# Shaping a minibinder for an apicomplexan chaperonin

The target is the chloroplastic 20 kDa chaperonin of Apicomplexa, or possibly one domain of it. Its site combines an exposed strand, a hydrophobic stretch near the N-terminus and a neighbouring patch of mixed charged and nonpolar residues.

Target sequence: MAANAASKFIPLLDRVLVQKIAVPTKTKSGLFLPDSAQKNISAHMAKVLAVGKGRPNMKTGEFIPPCVQVGQTVVVPEYGGMKVVIDEQEMQVFRSDDLIAIVQE

Starting binder, 72 residues: SIIISERDFIEINRRLQDLLERLLKASPKEQKRLLRKAERRFKKQYNAQAFEFARFLLRIIKEFLEELRRSQ

Predicted complex (target, then binder):
């Protein structure tokens, strides 16, 4: 399901479908996050499962794509997302502008 | 949390994508009519949870259309 979400649907406008992940005690680079940053960041990390086309620019007709891509890990806010359970898997829908950060590897 | 099947999730999202495209070409009066019609149809076609997801997406569309109107 998660690997194929982008191929099955496109969220509306600038919306992004994410799924919170279990956060390891280290980053990809092997560095451990400080305890305080780890609590805040690790509690709200999620994988991007699907990304909308973005908001249309009504003057040009072009879509303004969100700055995130399927497969990226992002930090989400504690509030503001719509929680959905899809076939027993909990996911969330966020506006792309409400995502706090993209976790670089 | 909204509990929904994968089939309903995908179908509702696709249908509301199609509705948005129609709404962007419609007058404000026609937009209001189409939105009310769509909500009634979703309510009849889906269970309560799936309908709540449809309402969430309809709210997103309504807010976007209001933003467009105010920016003009």
């Amino acid at each position: 399901m998660a690997a194929n979400a982008a191929s099955k649907f496109i969220p509306l406008l600038d919306r992004v479908l994410v799924q919170k992940i279990a956060v390891p005690t280290k980053t990809k680079s092997g560095l451990f996050l400080p305890d305080s940053a780890q609590k805040n960041i690790s509690a709200h990390m999620a994988k991007v499962l699907a990304v909308g086309k973005g908001r249309p620019n009504m003057k040009t007709g072009e879509f303004i794509p969100p700055c995130v891509q399927v497969g990226q890990t992002v930090v989400v806010p504690e509030y503001g997302g719509m929680k959905v359970v899809i076939d027993e898997q909990e996911m969330q829908v966020f506006r792309s502008d409400d995502l706090i950060a993209i976790v670089q590897e | 949390s909204i509990i929904i099947s994968e089939r309903d999730f995908i179908e509702i999202n696709r249908r509301l994508q199609d509705l948005l495209e129609r709404l962007l070409k419609a007058s404000p009066k026609e937009q209001k009519r189409l939105l009310r019609k769509a909500e009634r149809r979703f309510k009849k076609q889906y269970n309560a949870q799936a309908f709540e997801f449809a309402r969430f997406l309809l709210r997103i569309i309504k807010e976007f259309l209001e933003e467009l109107r105010r920016s003009q």

The binder's short first strand pairs with the target along K83 to D87. Its first helix follows target K8 to L13, and its third helix reaches from target M82 and V84 across to R55 and M58. Each round mutates the working design, meaning the best so far. All structures and outcomes here are computed predictions, untested by experiment.

## The helical faces and the loop after the strand

Round 1. What do I10F and E67P mean for target engagement?

Result: Probably much weaker engagement. Binder F10 keeps isoleucine's contacts with target K8 and F9 and adds A5, but P67 gives up the salt bridge to target R55. Binder E6 also loses its bridge to target K8. Proline may distort the third helix, though neither mutation is tested alone. Both are dropped.

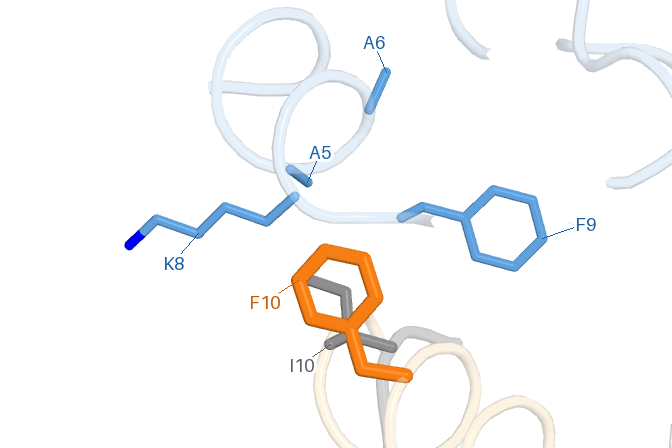
I10F beside target A5, K8 and F9, with the old side chain gray, the new one orange and target residues blue. These views use one predicted model apiece and draw its polar contacts as dashes; the discussion ignores those that don't recur across predictions.

Round 2. Which direction does binding move with S5D?

Result: Nowhere; predicted binding stays about flat. Serine and aspartate alike only graze target I86 and D87 from this loop. Binder E6 loses its bridge to target K8, and binder I10 leaves target F9, at little apparent cost. S5 stays.

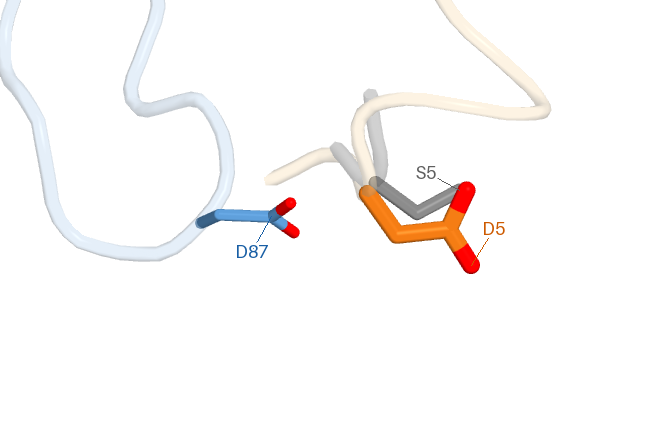
S5D near target D87.

Round 3. If L16A and Q17N go into the binder, is the complex more or less stable?

Result: More stable, the prediction says. Binder A16 rests against target L12, which leucine hardly reached. N17 keeps glutamine's contact with target L12 and its hydrogen bond to the target I10 backbone, losing the one to P11. Binder I60 also gains target L12, while the bridge from binder E6 to target K8 goes. Shorter side chains may let the helices settle closer, but the credit cannot be divided. Both mutations enter the working design.

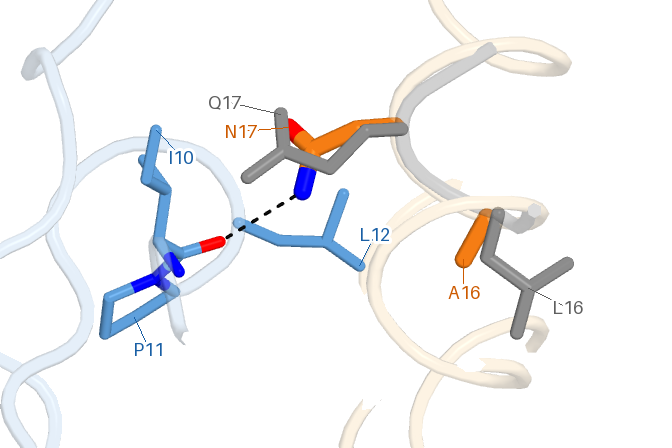
L16A and Q17N beside target I10, P11 and L12.

Round 4. Can I order S5I without worrying about losing binding?

Result: No, binding is predicted to drop sharply. Isoleucine loses serine's light touch on target I86 and D87, and binder I2 and I4 lose their backbone hydrogen bonds to target K83 and V85. New contacts, including binder E21 with target K53, do not compensate. A bulky, branched residue may bend the loop and displace the strand. S5 is retained.

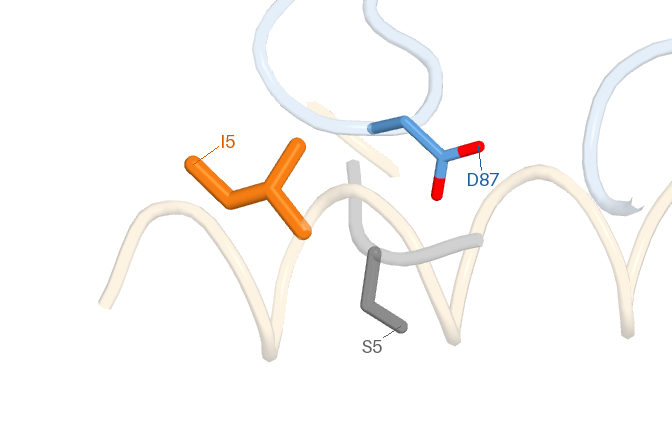
S5I near target D87.

## The paired strand and its neighbours

Round 5. What happens to target engagement with I3R and F56E?

Result: Probably no change. Binder R3 lies against target V85 as isoleucine did, while E56 keeps target M82 but loses V93. Binder F53 shifts from target V84 to M82, and binder E21 gains a salt bridge to target K53. The nonpolar stems of the new side chains may preserve enough packing. Neither is adopted.

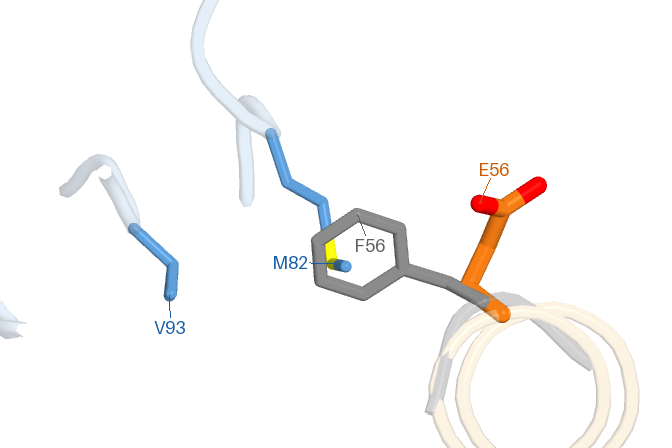
F56E with target M82 and V93.

Round 6. Which way does binding move with I4K?

Result: Steeply downward in the prediction. Binder I4 bonds to the target strand through its backbone, whereas K4 finds no lasting contact. Binder I2 also lets go of target M82, K83 and V85. Lysine has the same backbone groups, so a nonpolar side chain here probably helps hold the strand in position. I4 stays.

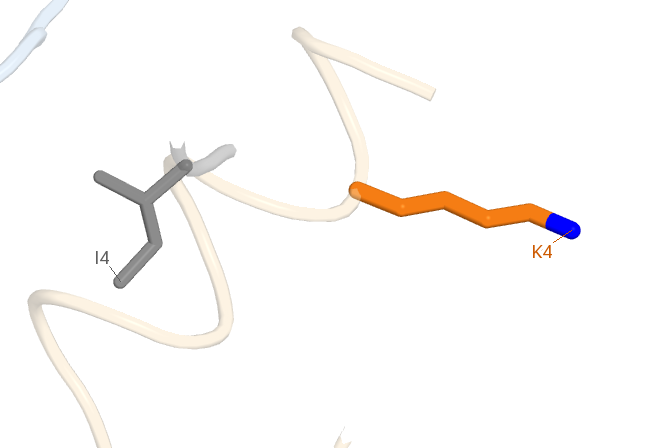
I4K, with the old binder laid onto the new pose and no target residue close enough to draw.

Round 7. With F9I and L24F, would the complex be more or less stable?

Result: Much less stable, as modelled. Binder I9 still meets target F9 but loses the ring's reach to L17 and I86. Binder position 24 moves from target M58 to P56, and binder I2 loses its strand pairing. That disruption may explain the drop, but it cannot be assigned to either mutation. Both are discarded.

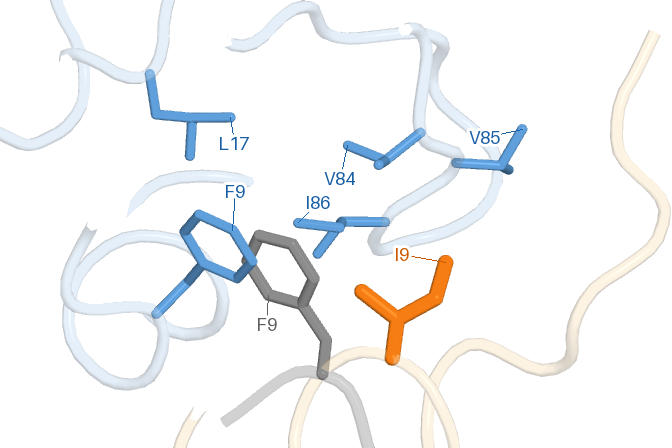
F9I among target F9, L17, V84 and I86.

## The first helix and the ends of the site

Round 8. Can I order N13G and expect to keep binding?

Result: Yes, predicted binding improves. Asparagine touches target F9 and hydrogen-bonds to the target I10 backbone, while glycine only brushes that F9. Binder F53 now reaches target F9, and binder E6 leaves target I86. Removing the side chain may make room for closer hydrophobic packing, outweighing the lost bond and glycine's usual cost in a helix. N13G joins the working design.

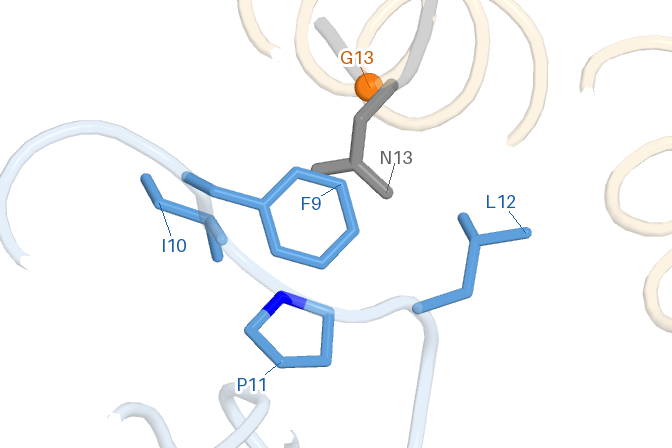
N13G beside target F9, I10, P11 and L12.

Round 9. How do I2F and F64Q affect target engagement?

Result: Probably weaker engagement. Binder F2 preserves the strand pairing and the contact with target M82. Q64 keeps target L13 and P56 but loses R55, and binder F53 and F56 lose target V84 and V93, respectively. Losing an aromatic face against arginine is a plausible cost, although the larger residue at position 2 could also disturb packing. Neither is kept.

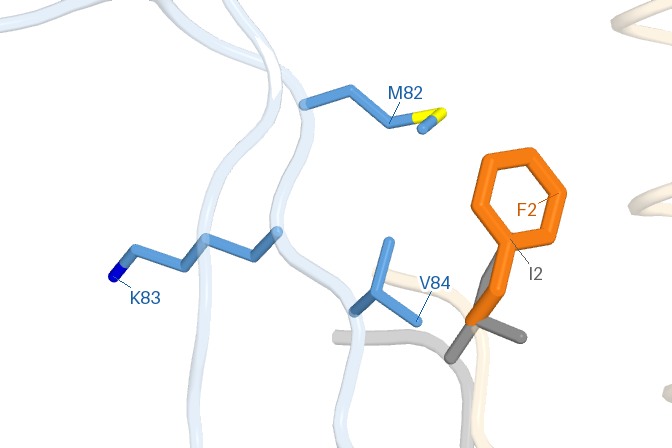
I2F beside target M82, K83 and V84.

Round 10. In which direction does E6A take binding?

Result: Neither; computed binding is about level. In the working design, E6 hydrogen-bonds to target N4 and the A5 backbone, but sits near the like-charged D87. Alanine only skims target A5, I86 and D87. Lost bonds and relieved repulsion may cancel. E6 stays.

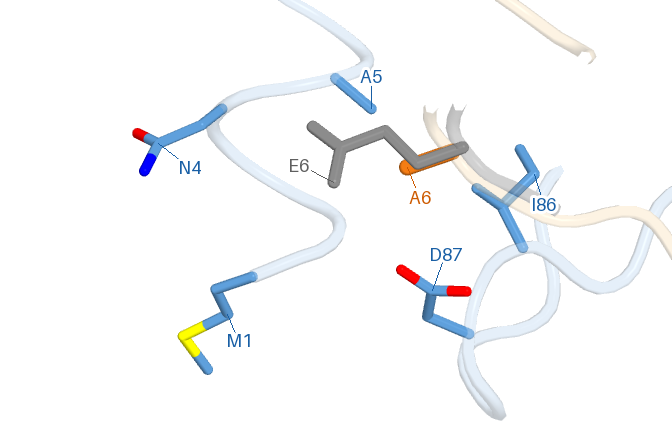
E6A with target N4, A5, I86 and D87.

Round 11. If E6S goes in, is the complex more or less stable?

Result: About equally stable, by prediction. Serine trades glutamate's contacts with target N4 and A5 for a hydrogen bond to D87. A small hydroxyl suits an acidic neighbour, yet brings no net gain, so the working design is unchanged.

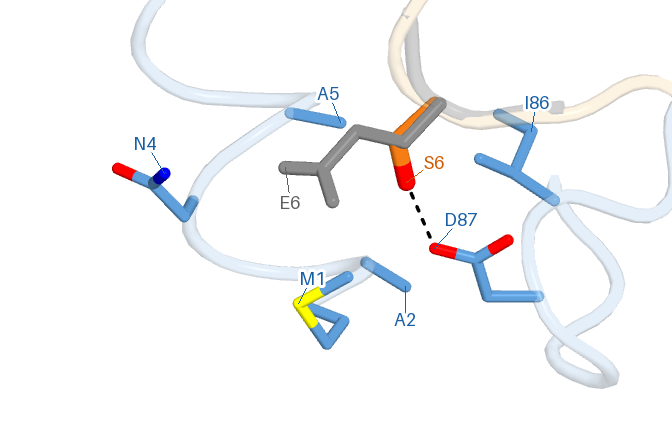
E6S with target N4, A5 and D87.

## The patch around target R55 and M58

Round 12. Can I order L68E without risking binding?

Result: Yes, binding is expected to hold steady. Glutamate keeps leucine's contact with target M58 and adds a salt bridge to R55. Exposed charge pairs often gain little over contact with water, which may apply here. L68 remains.

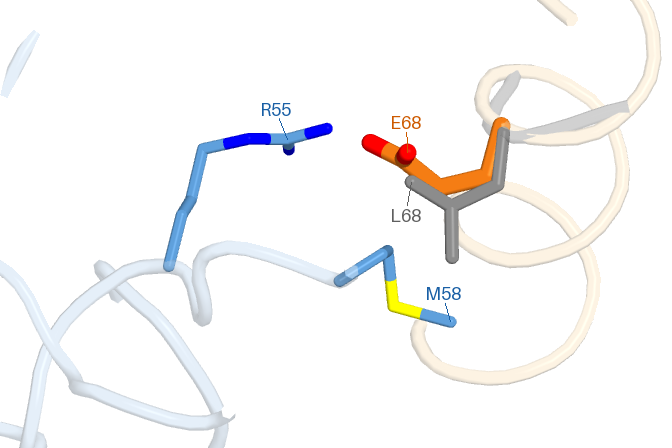
L68E beside target R55 and M58.

Round 13. What is the consequence of L24M for target engagement?

Result: Probably none. Methionine lies against target P56, whereas leucine meets M58. One nonpolar contact appears to replace another of similar worth, and L24 is retained.

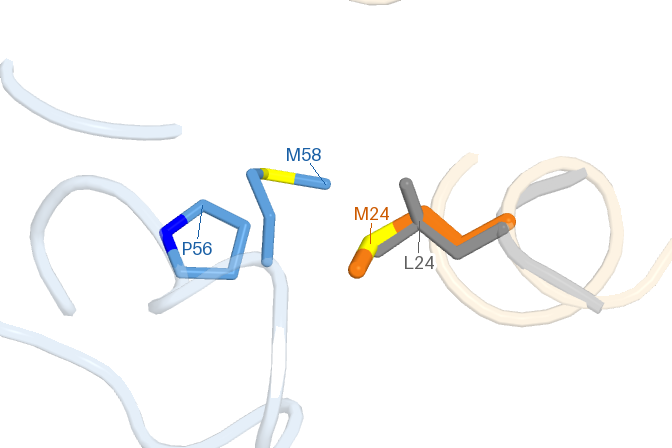
L24M with target P56 and M58.

## The strand surface and the third helix

Round 14. Where does binding move with I3R alone?

Result: Nowhere much, in the prediction. Isoleucine only grazes target V85 in this working design, while arginine rests on it and forms a salt bridge with target E88. Binder S1 also meets target K83. The extra contacts bring no evident benefit, and I3 stays.

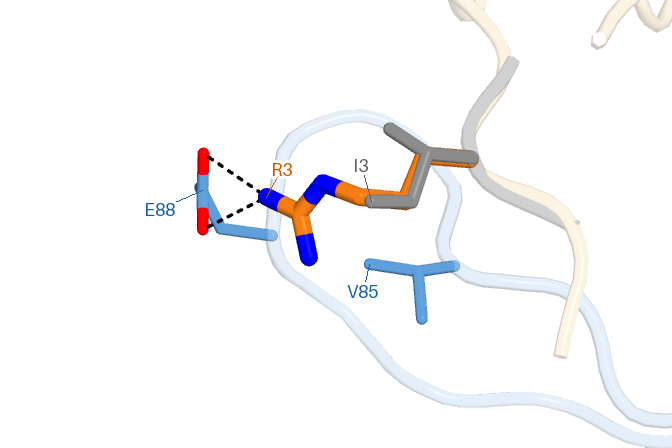
I3R beside target V85 and E88.

Round 15. Would F56A and I61L make the complex more or less stable?

Result: About equally stable, as computed. Binder A56 keeps target M82 but loses V93, and L61 covers target L12 as isoleucine did. Target M82 gains binder F53 and loses its packing with binder I2. As in round 5, the ring at position 56 seems dispensable. Neither mutation is carried forward.

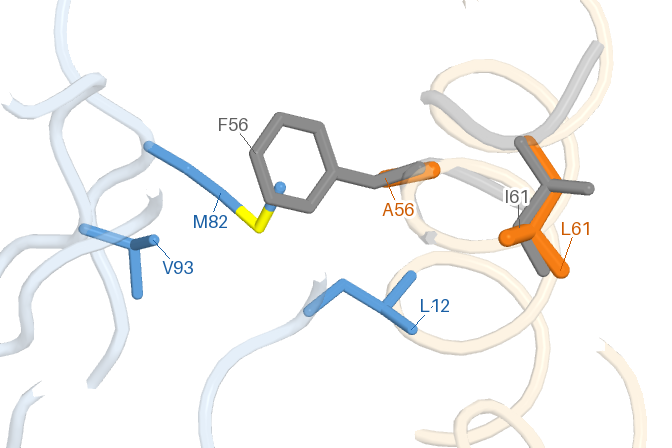
F56A and I61L with target L12, M82 and V93.

Round 16. Can I order L23G and L57Q without worrying about binding?

Result: Yes, predicted binding holds. Binder position 23 has no lasting target contact before or after, and Q57 still lies on target L12, probably through its nonpolar stem. Binder S1 and F9 gain target E90 and V84, respectively, while binder F56 loses target V93. The working design stands.

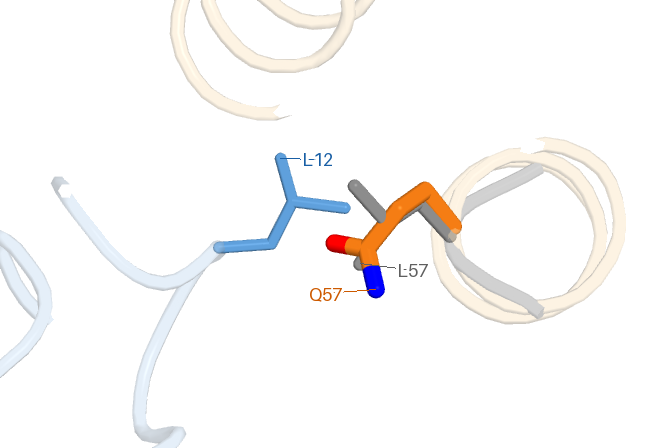
L57Q beside target L12.

## The cluster around target F9, V84 and I86

Round 17. What do I4V and F9I do to target engagement?

Result: Probably no change in engagement. Valine, branched and nonpolar like isoleucine, keeps the backbone pairing with target V85. Binder I9 holds target F9 and I86 but loses A5 and L17, while binder S1 gains target K83 and E90. F9I is thus tolerated here, so the drop in round 7 may reflect L24F or the different surrounding sequence. Neither mutation is adopted.

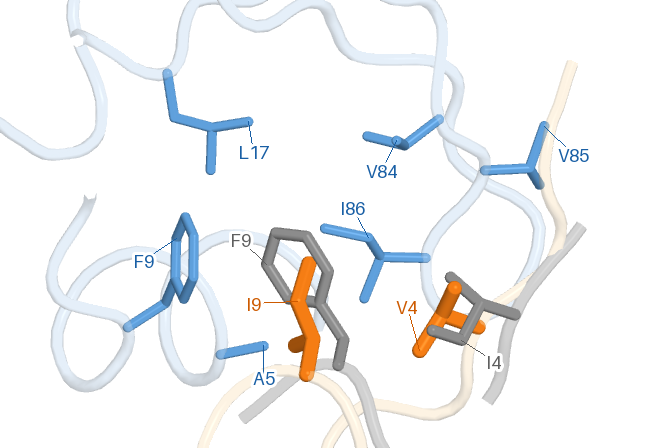
I4V and F9I among target A5, F9, L17, V85 and I86.

Round 18. Which direction does binding take with I2L and E6L?

Result: Modelled binding stays about flat. Binder L2 preserves the contact with target M82 and the pairing with K83 and V85. L6 exchanges glutamate's hydrogen bonds for nonpolar contacts with target A5, A6 and I86, while binder I10 leaves target A5. Position 6 again appears permissive. The working design is unchanged.

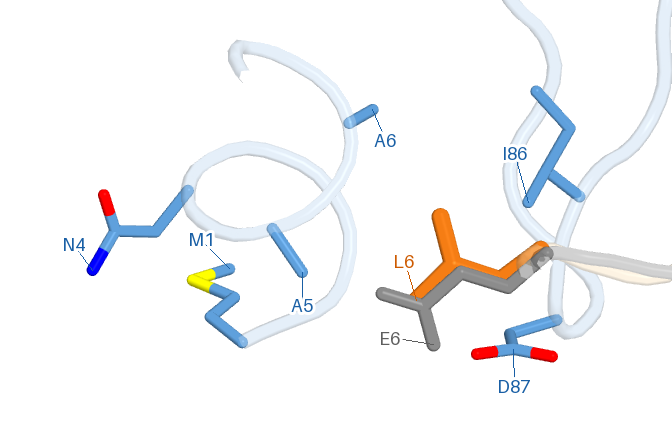
E6L with target N4, A5, A6 and I86.

Round 19. If I3E and F53M go into the binder, is the complex more or less stable?

Result: Less stable, according to the prediction. Binder E3 sits more fully on target V85 than isoleucine did, while M53 keeps target V84 but loses target F9. The missing aromatic contact may matter, as may an acid near target E88; the pair does not separate these effects. Both are dropped.

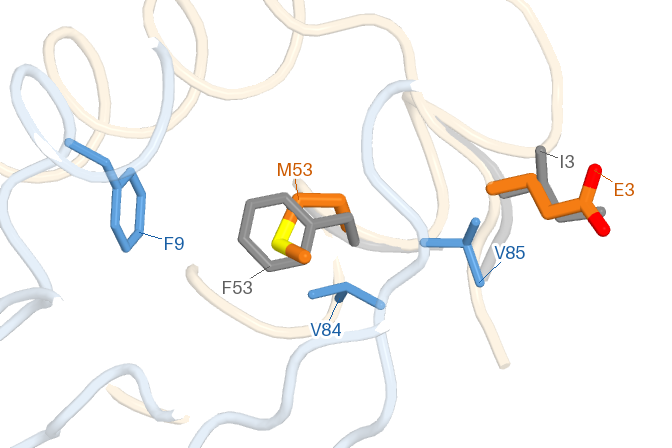
I3E and F53M with target F9, V84 and V85.

## The whole interface

The best design is the one from round 8, carrying N13G, L16A and Q17N. It is predicted to bind better than the start, with a confidently modelled interface.

Final sequence: SIIISERDFIEIGRRANDLLERLLKASPKEQKRLLRKAERRFKKQYNAQAFEFARFLLRIIKEFLEELRRSQ

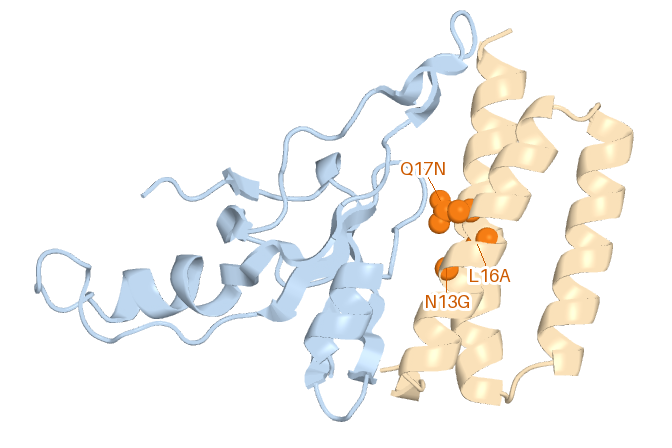
The final complex, with the target pale blue, the binder pale orange and the changes N13G, L16A and Q17N as orange spheres.

What does this target want from a binder? The predictions favor, above all, an intact backbone pairing with target K83 and V85. Aliphatic residues suit it: isoleucine or leucine at binder position 2 and isoleucine or valine at 4, followed by serine or aspartate at 5. Along target F9 to L12 they favor less bulk, with glycine at binder position 13 and the combination of alanine at 16 and asparagine at 17.

Hydrophobic packing carries much of the remaining modelled interface. Binder F9 and F53 meet target F9, binder L20, L57, I60 and I61 surround target L12, and binder F64 lies on target L13, R55 and P56, beside the salt bridge from binder E67. Keeping the rings at 53 and 64 looks prudent, although that evidence comes from paired mutations. Binder positions 3, 6, 56 and 68 accept some quite different side chains, and extra salt bridges bring no predicted gain.

The predictions argue most directly against lysine at 4 and isoleucine at 5. They also disfavor the combinations I10F with E67P, F9I with L24F, I2F with F64Q, and I3E with F53M.